The binder covers a helical surface with greasy ground at its centre and charge around it. The target is the large ribosomal subunit protein bL17, a component of the bacterial ribosome; the chain shown may be one domain of it. One helical stretch of the site runs from Lys6 to Arg19, another from Thr36 to Leu51, and a third from His58 to Phe66. Leu18, Leu44, Leu51, Met62 and Phe66 offer hydrophobic contacts. Arg14, Arg37 and Lys47 supply positive charge, while Asp10 and Glu40 add negative charge.

Target sequence: MPGTRKLGRDTAHRTAMLRGMVTFLLENGKIETTVTRAKEVRSLTEKLITLAQENNLHNQRMALSFITKEDVTHKLFSEIAPKYADRKGGYTRITKIGPRRGDAAEMAIIELI

The binder is a 72-residue minibinder. Its first helix lies along all three stretches, and a loop near Tyr34 leads into a second helix that runs back across the site.

Starting binder: DESEEEMQQYKENMAELLVLVLKFIHEELKEEGYSEEEIEEYKKEFAKDFLKEMGMEPYYEEILEMVEELAQ

Predicted structure:
Amino acid sequence: MPGTRKLGRDTAHRTAMLRGMVTFLLENGKIETTVTRAKEVRSLTEKLITLAQENNLHNQRMALSFITKEDVTHKLFSEIAPKYADRKGGYTRITKIGPRRGDAAEMAIIELI
Amino acid sequence: DESEEEMQQYKENMAELLVLVLKFIHEELKEEGYSEEEIEEYKKEFAKDFLKEMGMEPYYEEILEMVEELAQ
């Protein structure tokens, strides 16, 4: 099963979940997912919040290209990033909530502080 | 008219973003059961496709070089 099929090259398909989770976190302030995915979402979300500290054309273009909802991108620059102007990192928190039933995946909540 | 400094910063930010995206891709493929060799081969083509989607085609080699440096 694993390792026996050729990998596809559909970049949009492979990033859709990631972009969606980051967008959802920025929009709603928290998201529940696996611990592994929470860590990756944390890194990307915090990069975007740090980038949004400087509201210039390049940073807006980059955020618009990654974030899937235009109004969430605007929220990032107008509401979210300003809240963290005095903070030196650590814009999110991961709280482990134990294994999921079924496959026992380790689950977590990641949230904006 | 963008300054050389502003464009360089944009390329660096894009490389940093791509490093993070590649980590996510690596973990997803690992959980799907692909070998390290399969994952590394896939990531090379994925990175090029990602930069094309982000509108950075003219700067592929520069950004990919930065990605390799950051990944070390």

In the starting model, binder Leu17 and Leu20 pack in the middle of the site, and Glu16, Glu28 and Glu32 form salt bridges with target Lys47, Arg37 and Arg14. Every effect reported here rests on how a structure prediction model scored the interface; the structures are computed too, and nothing was measured. Each variant is compared with the running best, which at first is the starting binder.

## F50G

Phe50, on the binder's second helix, packed against target Thr11 and Phe66. The replacement with glycine removed the whole side chain. The variant was predicted to bind far more weakly, and the starting binder remained the running best. The model gave no placement reliable enough to show new contacts. Loss of a large aromatic surface beside Phe66 is a likely reason.

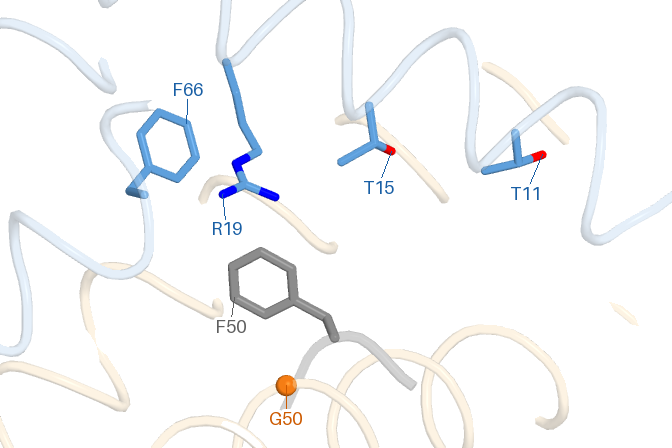
Close-up of F50G, with the old side chain in gray, the new one in orange and target residues Thr11, Thr15, Arg19 and Phe66 in blue. Here and below, any dashes link polar atoms that lie close in one sampled model; the text follows the consensus of the predictions, so the two can differ.

## Y10A + E38S

Two binder positions changed together. Tyr10, on the first helix, packed against target His58 and Met62; Glu38, at the start of the second, packed against Gly3. The pair came out behind in the prediction, so the running best was unchanged. Ala10 still met His58 but not Met62, Ser38 only grazed Leu7, and the binder shifted in its site. The smaller side chains probably covered less of the target, though the two effects cannot be separated.

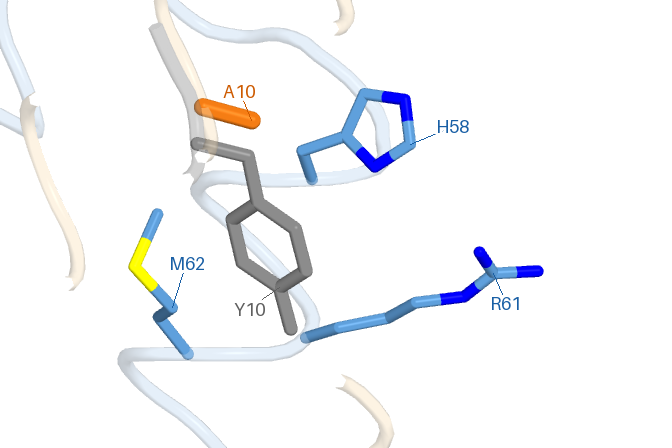
Close-up of Y10A, with target residues His58, Arg61 and Met62.

## F46M + F50A

Both replacements were on the second helix. Phe46 packed against target Thr11 and Thr15, and Phe50 against Thr11 and Phe66. Together, methionine and alanine were predicted to be strongly damaging, and neither was carried forward. No dependable contacts could be read for either new residue. Both aromatic rings were gone, which may explain the loss, but the pair does not show which mattered more.

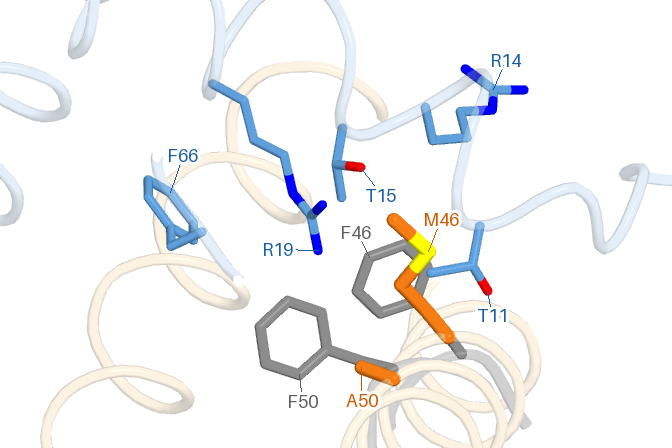
Close-up of F46M + F50A, the variant laid onto the earlier design's pose, with target residues Thr11, Arg14, Thr15, Arg19 and Phe66.

## N13D + E32K

On the first helix, binder Asn13 hydrogen-bonded to target Lys47 and packed against Leu51 and Met62. Farther along, Glu32 formed a salt bridge with Arg14. This variant made residue 13 acidic and residue 32 basic. It was expected to hurt binding badly, and the running best stood. The model settled on no trustworthy placement. Lysine at 32 would put positive charge where Glu32 had paired with Arg14, a plausible cause, but the share owed to N13D is unknown.

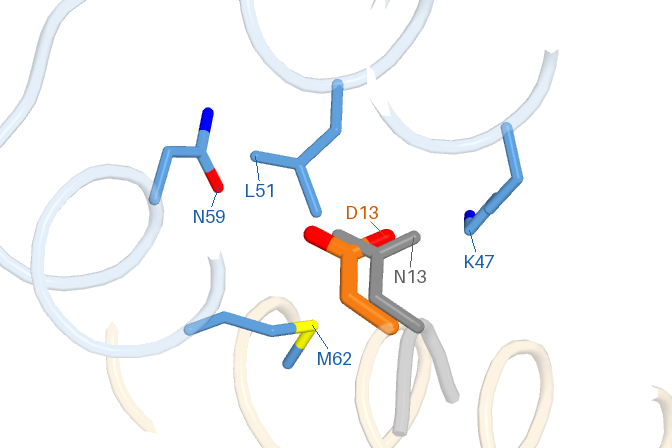
Close-up of N13D, with target residues Lys47, Leu51, Asn59 and Met62.

## E28D + Y42R

Binder Glu28 formed a salt bridge with target Arg37. Tyr42, on the second helix, packed against Leu7, Gly8 and Arg14 and hydrogen-bonded to the backbone of Gly8. Aspartate and arginine took their places. The variant was predicted to bind far more weakly and was set aside. The binder adopted a different pose, in which Asp28 had no lasting contact and Arg42 sat against target Arg9. Repulsion between those two arginines may have contributed, alongside the loss at 28.

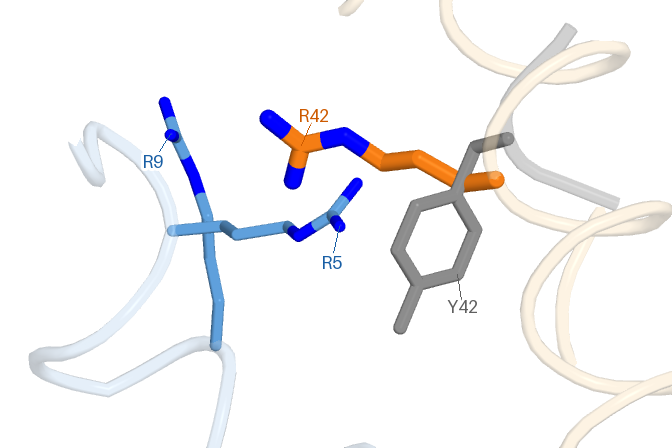
Close-up of Y42R, the old binder laid onto the new pose, with target residues Arg5 and Arg9.

## E27R

Glu27, on the first helix, had no lasting contact with the target. Its replacement reversed the charge. The variant came out ahead in the prediction and became the running best. Arg27 packed against target Thr36 and Glu40 and formed a salt bridge with Glu40, despite lying near Arg37. That new pairing of opposite charges is the likeliest benefit. The binder also shifted: Leu17 gained contact with Phe66, while Phe46 and Phe50 no longer packed against Thr11.

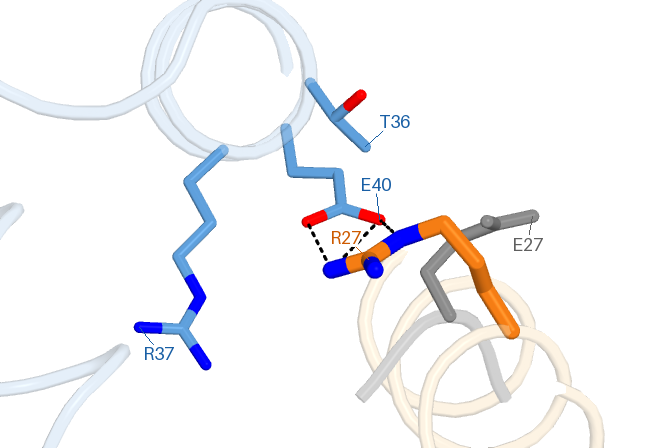
Close-up of E27R, with target residues Thr36, Arg37 and Glu40.

## E6F

Near the start of the first helix, binder Glu6 only brushed target His58. Phenylalanine replaced this acid with a large aromatic ring. The variant was predicted to be deleterious, and E27R stayed the running best. The binder moved to a different pose, where Phe6 packed against Lys30. The contacts do not say why this was worse; one new hydrophobic contact evidently did not make up for the change of pose.

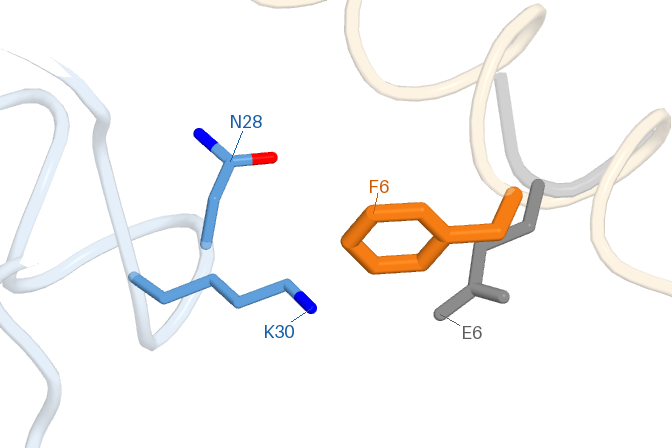
Close-up of E6F, the old binder laid onto the new pose, with target residues Asn28 and Lys30.

## N13Y

In the running best, binder Asn13 hydrogen-bonded to target Lys47 and packed against Lys47, Leu51 and Met62. Here tyrosine alone was tried at that position. It was predicted to bind more weakly, and Asn13 was kept. Tyr13 packed against Met62 and hydrogen-bonded to its backbone, but the binder shifted. Met14 and Leu17 lost their packing with Met62, and Glu16 its packing with Lys47. The larger side chain may have crowded this part of the first helix.

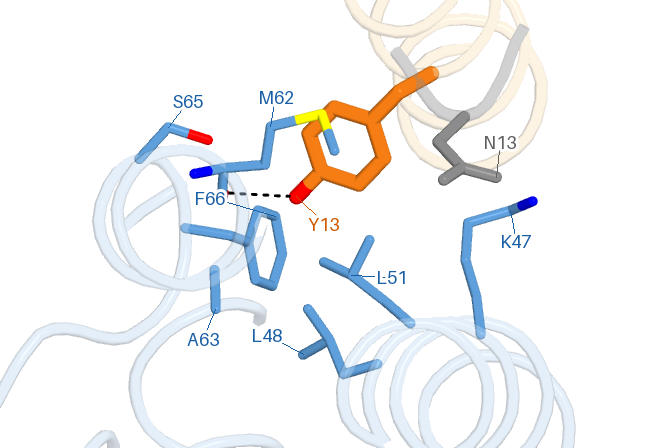
Close-up of N13Y, with target residues Lys47, Leu48, Leu51, Met62, Ala63, Ser65 and Phe66.

## E28F

Binder Glu28 now packed against target Arg14 and formed salt bridges with both Arg14 and Arg37. Phenylalanine exchanged its negative charge for an aromatic ring. The replacement was expected to hurt, and the running best did not change. Phe28 packed against Asp10, Thr11 and Arg14, so it was well placed to touch the target. What it could not do was pair with the two arginines, and that probably outweighed the added packing.

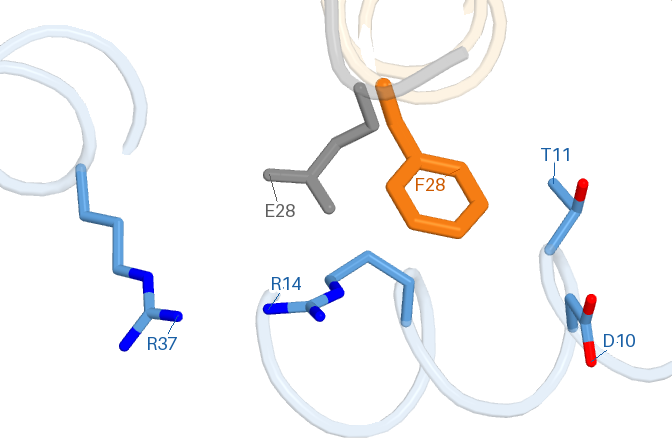
Close-up of E28F, with target residues Asp10, Thr11, Arg14 and Arg37.

## V21H

Val21, on the first helix, lay close to target Thr15, Leu44 and Phe66 but touched them only lightly. Histidine is larger and more polar. The variant was predicted to be severely damaging, and valine was retained. The binder took a different pose, with His21 packed against Ala16, Arg19, Gly20 and Thr68 and hydrogen-bonded to Thr68. A bulkier, polar side chain probably fits poorly beside Leu44 and Phe66.

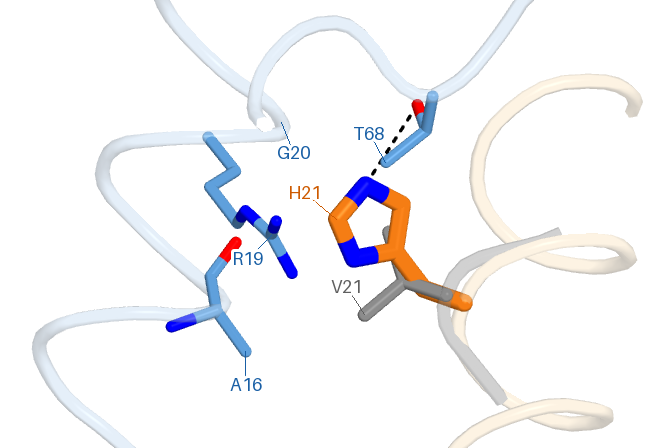
Close-up of V21H, the old binder laid onto the new pose, with target residues Ala16, Arg19, Gly20 and Thr68.

## E28D

Aspartate returned at binder position 28, this time alone. Glu28 still packed against target Arg14 and bridged to Arg14 and Arg37. The replacement kept the negative charge but shortened the side chain. It was predicted to bind far more weakly, leaving the running best in place. The pose changed and Asp28 held no lasting contact. Since the charge was the same, the shorter reach is the natural suspect.

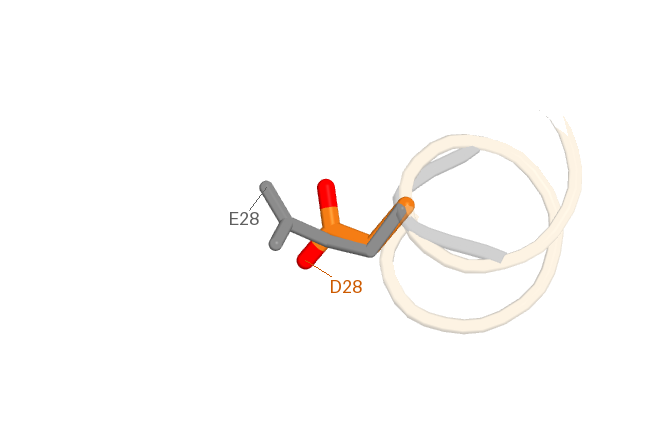
Close-up of E28D, the old binder laid onto the new pose, with no target residue close enough to be drawn.

## Y42Q

In the running best, binder Tyr42 packed against target Leu7, Gly8 and Thr11. Glutamine is smaller, uncharged and polar. This variant was predicted to bind more tightly and became the running best, now carrying E27R and Y42Q. Gln42 kept its packing with Leu7 and gained a hydrogen bond to Thr11, a likely source of the improvement. Elsewhere, Val21 packed against Phe66 and Glu32 against Arg14, although Glu28 now lay near the like-charged Glu40.

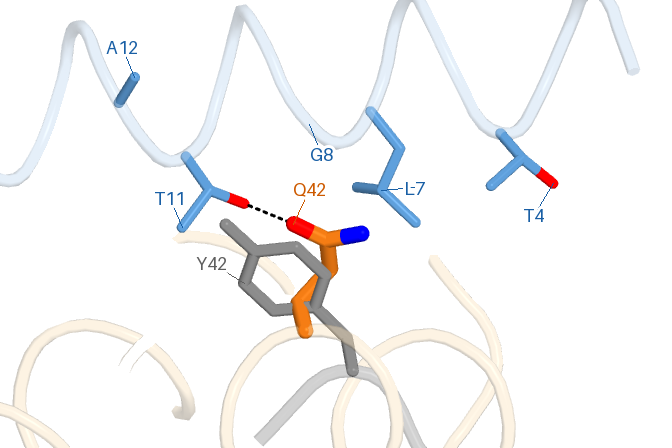
Close-up of Y42Q, with target residues Thr4, Leu7, Gly8, Thr11 and Ala12.

## Y10R + F50R

Two aromatic binder residues were replaced with arginine. Tyr10 packed against target His58 and Met62; Phe50, since the earlier shift, only skimmed Ser65. The pair was predicted to be advantageous, and both replacements joined the running best. Arg10 packed against His58 and hydrogen-bonded to it. Arg50 hydrogen-bonded to the backbone of Ser65, though near the like-charged Arg19. These polar contacts may account for the gain, but neither replacement can be credited alone.

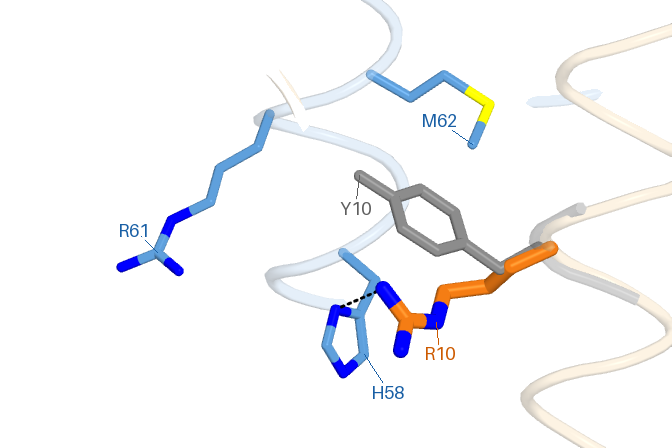
Close-up of Y10R, with target residues His58, Arg61 and Met62.

## F24V

Binder Phe24, in the middle of the first helix, packed against target Arg14, Met17, Leu18 and Glu40. Valine is also hydrophobic, but smaller. The variant came out behind in the prediction, and Phe24 was kept. Val24 still met Leu18 and Glu40 but lost Arg14 and Met17. Reduced packing is the simplest explanation. Nearby, Arg27 no longer packed against Glu40, and Tyr34 lost its hydrogen bond to Lys6.

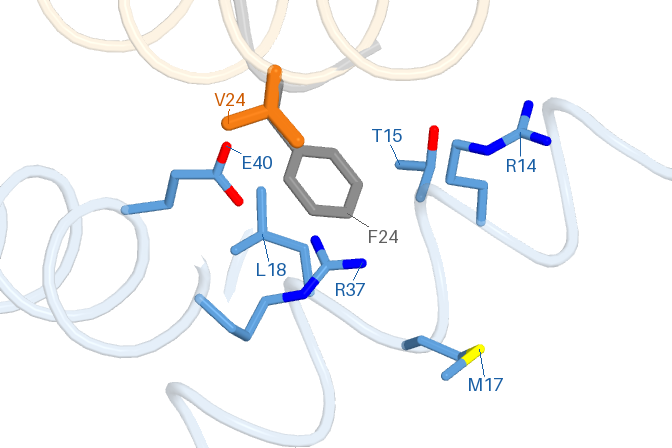
Close-up of F24V, with target residues Arg14, Thr15, Met17, Leu18, Arg37 and Glu40.

## F24V + E28D

The same valine was now joined by aspartate at binder position 28. Phe24 had its four packing partners, and Glu28 its salt bridges to target Arg14 and Arg37. The combination was predicted to be far more damaging than a neutral change, and the running best held. Val24 again lost Arg14 and Met17. Asp28, however, kept both salt bridges in this model, so the listed contacts do not explain the size of the drop.

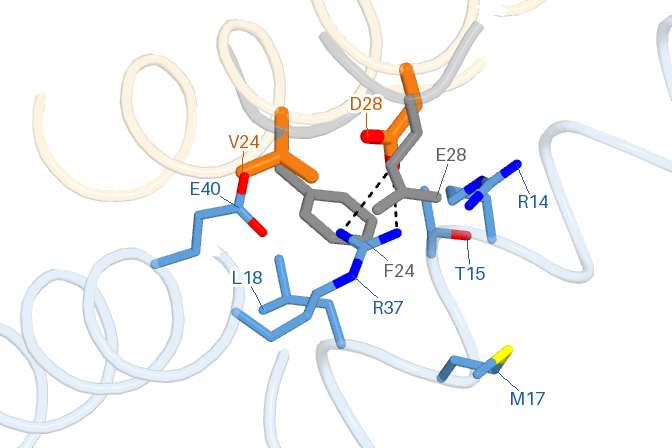
Close-up of F24V + E28D, with target residues Arg14, Thr15, Met17, Leu18, Arg37 and Glu40.

## N13K

Binder Asn13 packed against target Leu51 and Met62, having lost its hydrogen bond to Lys47 in the current running best. Lysine added length and positive charge. The replacement was predicted to be neutral, so it was not carried forward. Lys13 kept both packing contacts and formed a salt bridge with target Glu54, but Glu16 no longer packed against Lys47. The gain and the loss may roughly have cancelled.

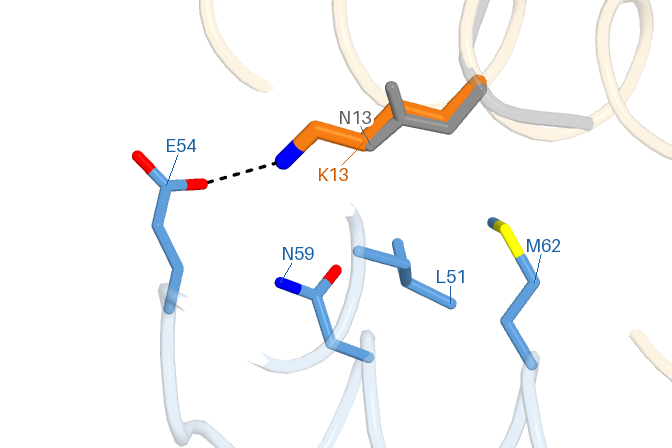
Close-up of N13K, with target residues Leu51, Glu54, Asn59 and Met62.

The overall best was therefore the binder carrying E27R, Y42Q, Y10R and F50R, predicted to bind far more tightly than the starting design.

Final binder: DESEEEMQQRKENMAELLVLVLKFIHRELKEEGYSEEEIEEQKKEFAKDRLKEMGMEPYYEEILEMVEELAQ

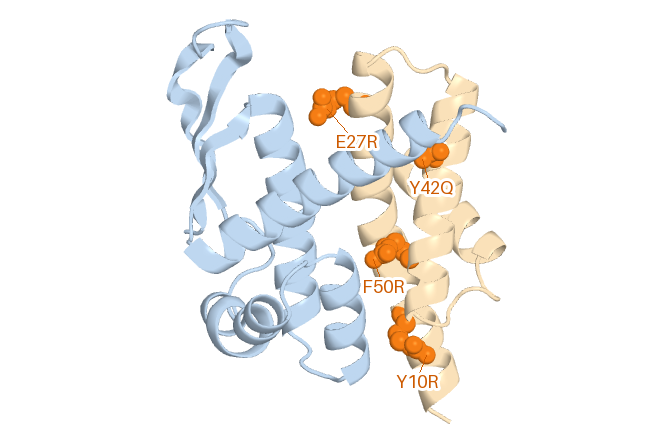
The whole final complex, with the target in pale blue, the binder in pale orange and the side chains that differ from the start as orange spheres.

## What this target wants from a binder

The predictions favor a first helix that is hydrophobic where it meets the target's centre and charged where it meets the rim. Binder Leu17, Leu20 and Val21 face Leu44, Met62 and Phe66. Of these only Val21 was tested, and histidine there was strongly disfavored. Phe24 deserves its size, since valine lost contacts and ranked lower.

Charge has to match its neighbor. Arginine at 27 suits target Glu40. Position 28 favors glutamate, facing Arg14 and Arg37: phenylalanine was worse, and aspartate did badly alone and in both combinations, even when its salt bridges appeared intact. Glu32 also pairs with Arg14, but its reversal was tried only together with N13D.

Position 13 tolerated lysine but not tyrosine. At 42, glutamine beside Leu7 and Thr11 was favored over tyrosine, while arginine near Arg9 fared badly in a pair. Arginine at 10, near His58, and at 50, near Ser65, was favored only as a pair. Position 50 also depends on the pose: removing Phe50 looked costly while it packed against Phe66, yet its replacement with arginine was accepted after that contact had gone.

The things to avoid are shortened side chains at 24 and 28, a bulky polar one at 21, and positive charge set against the target's arginines without a compensating contact.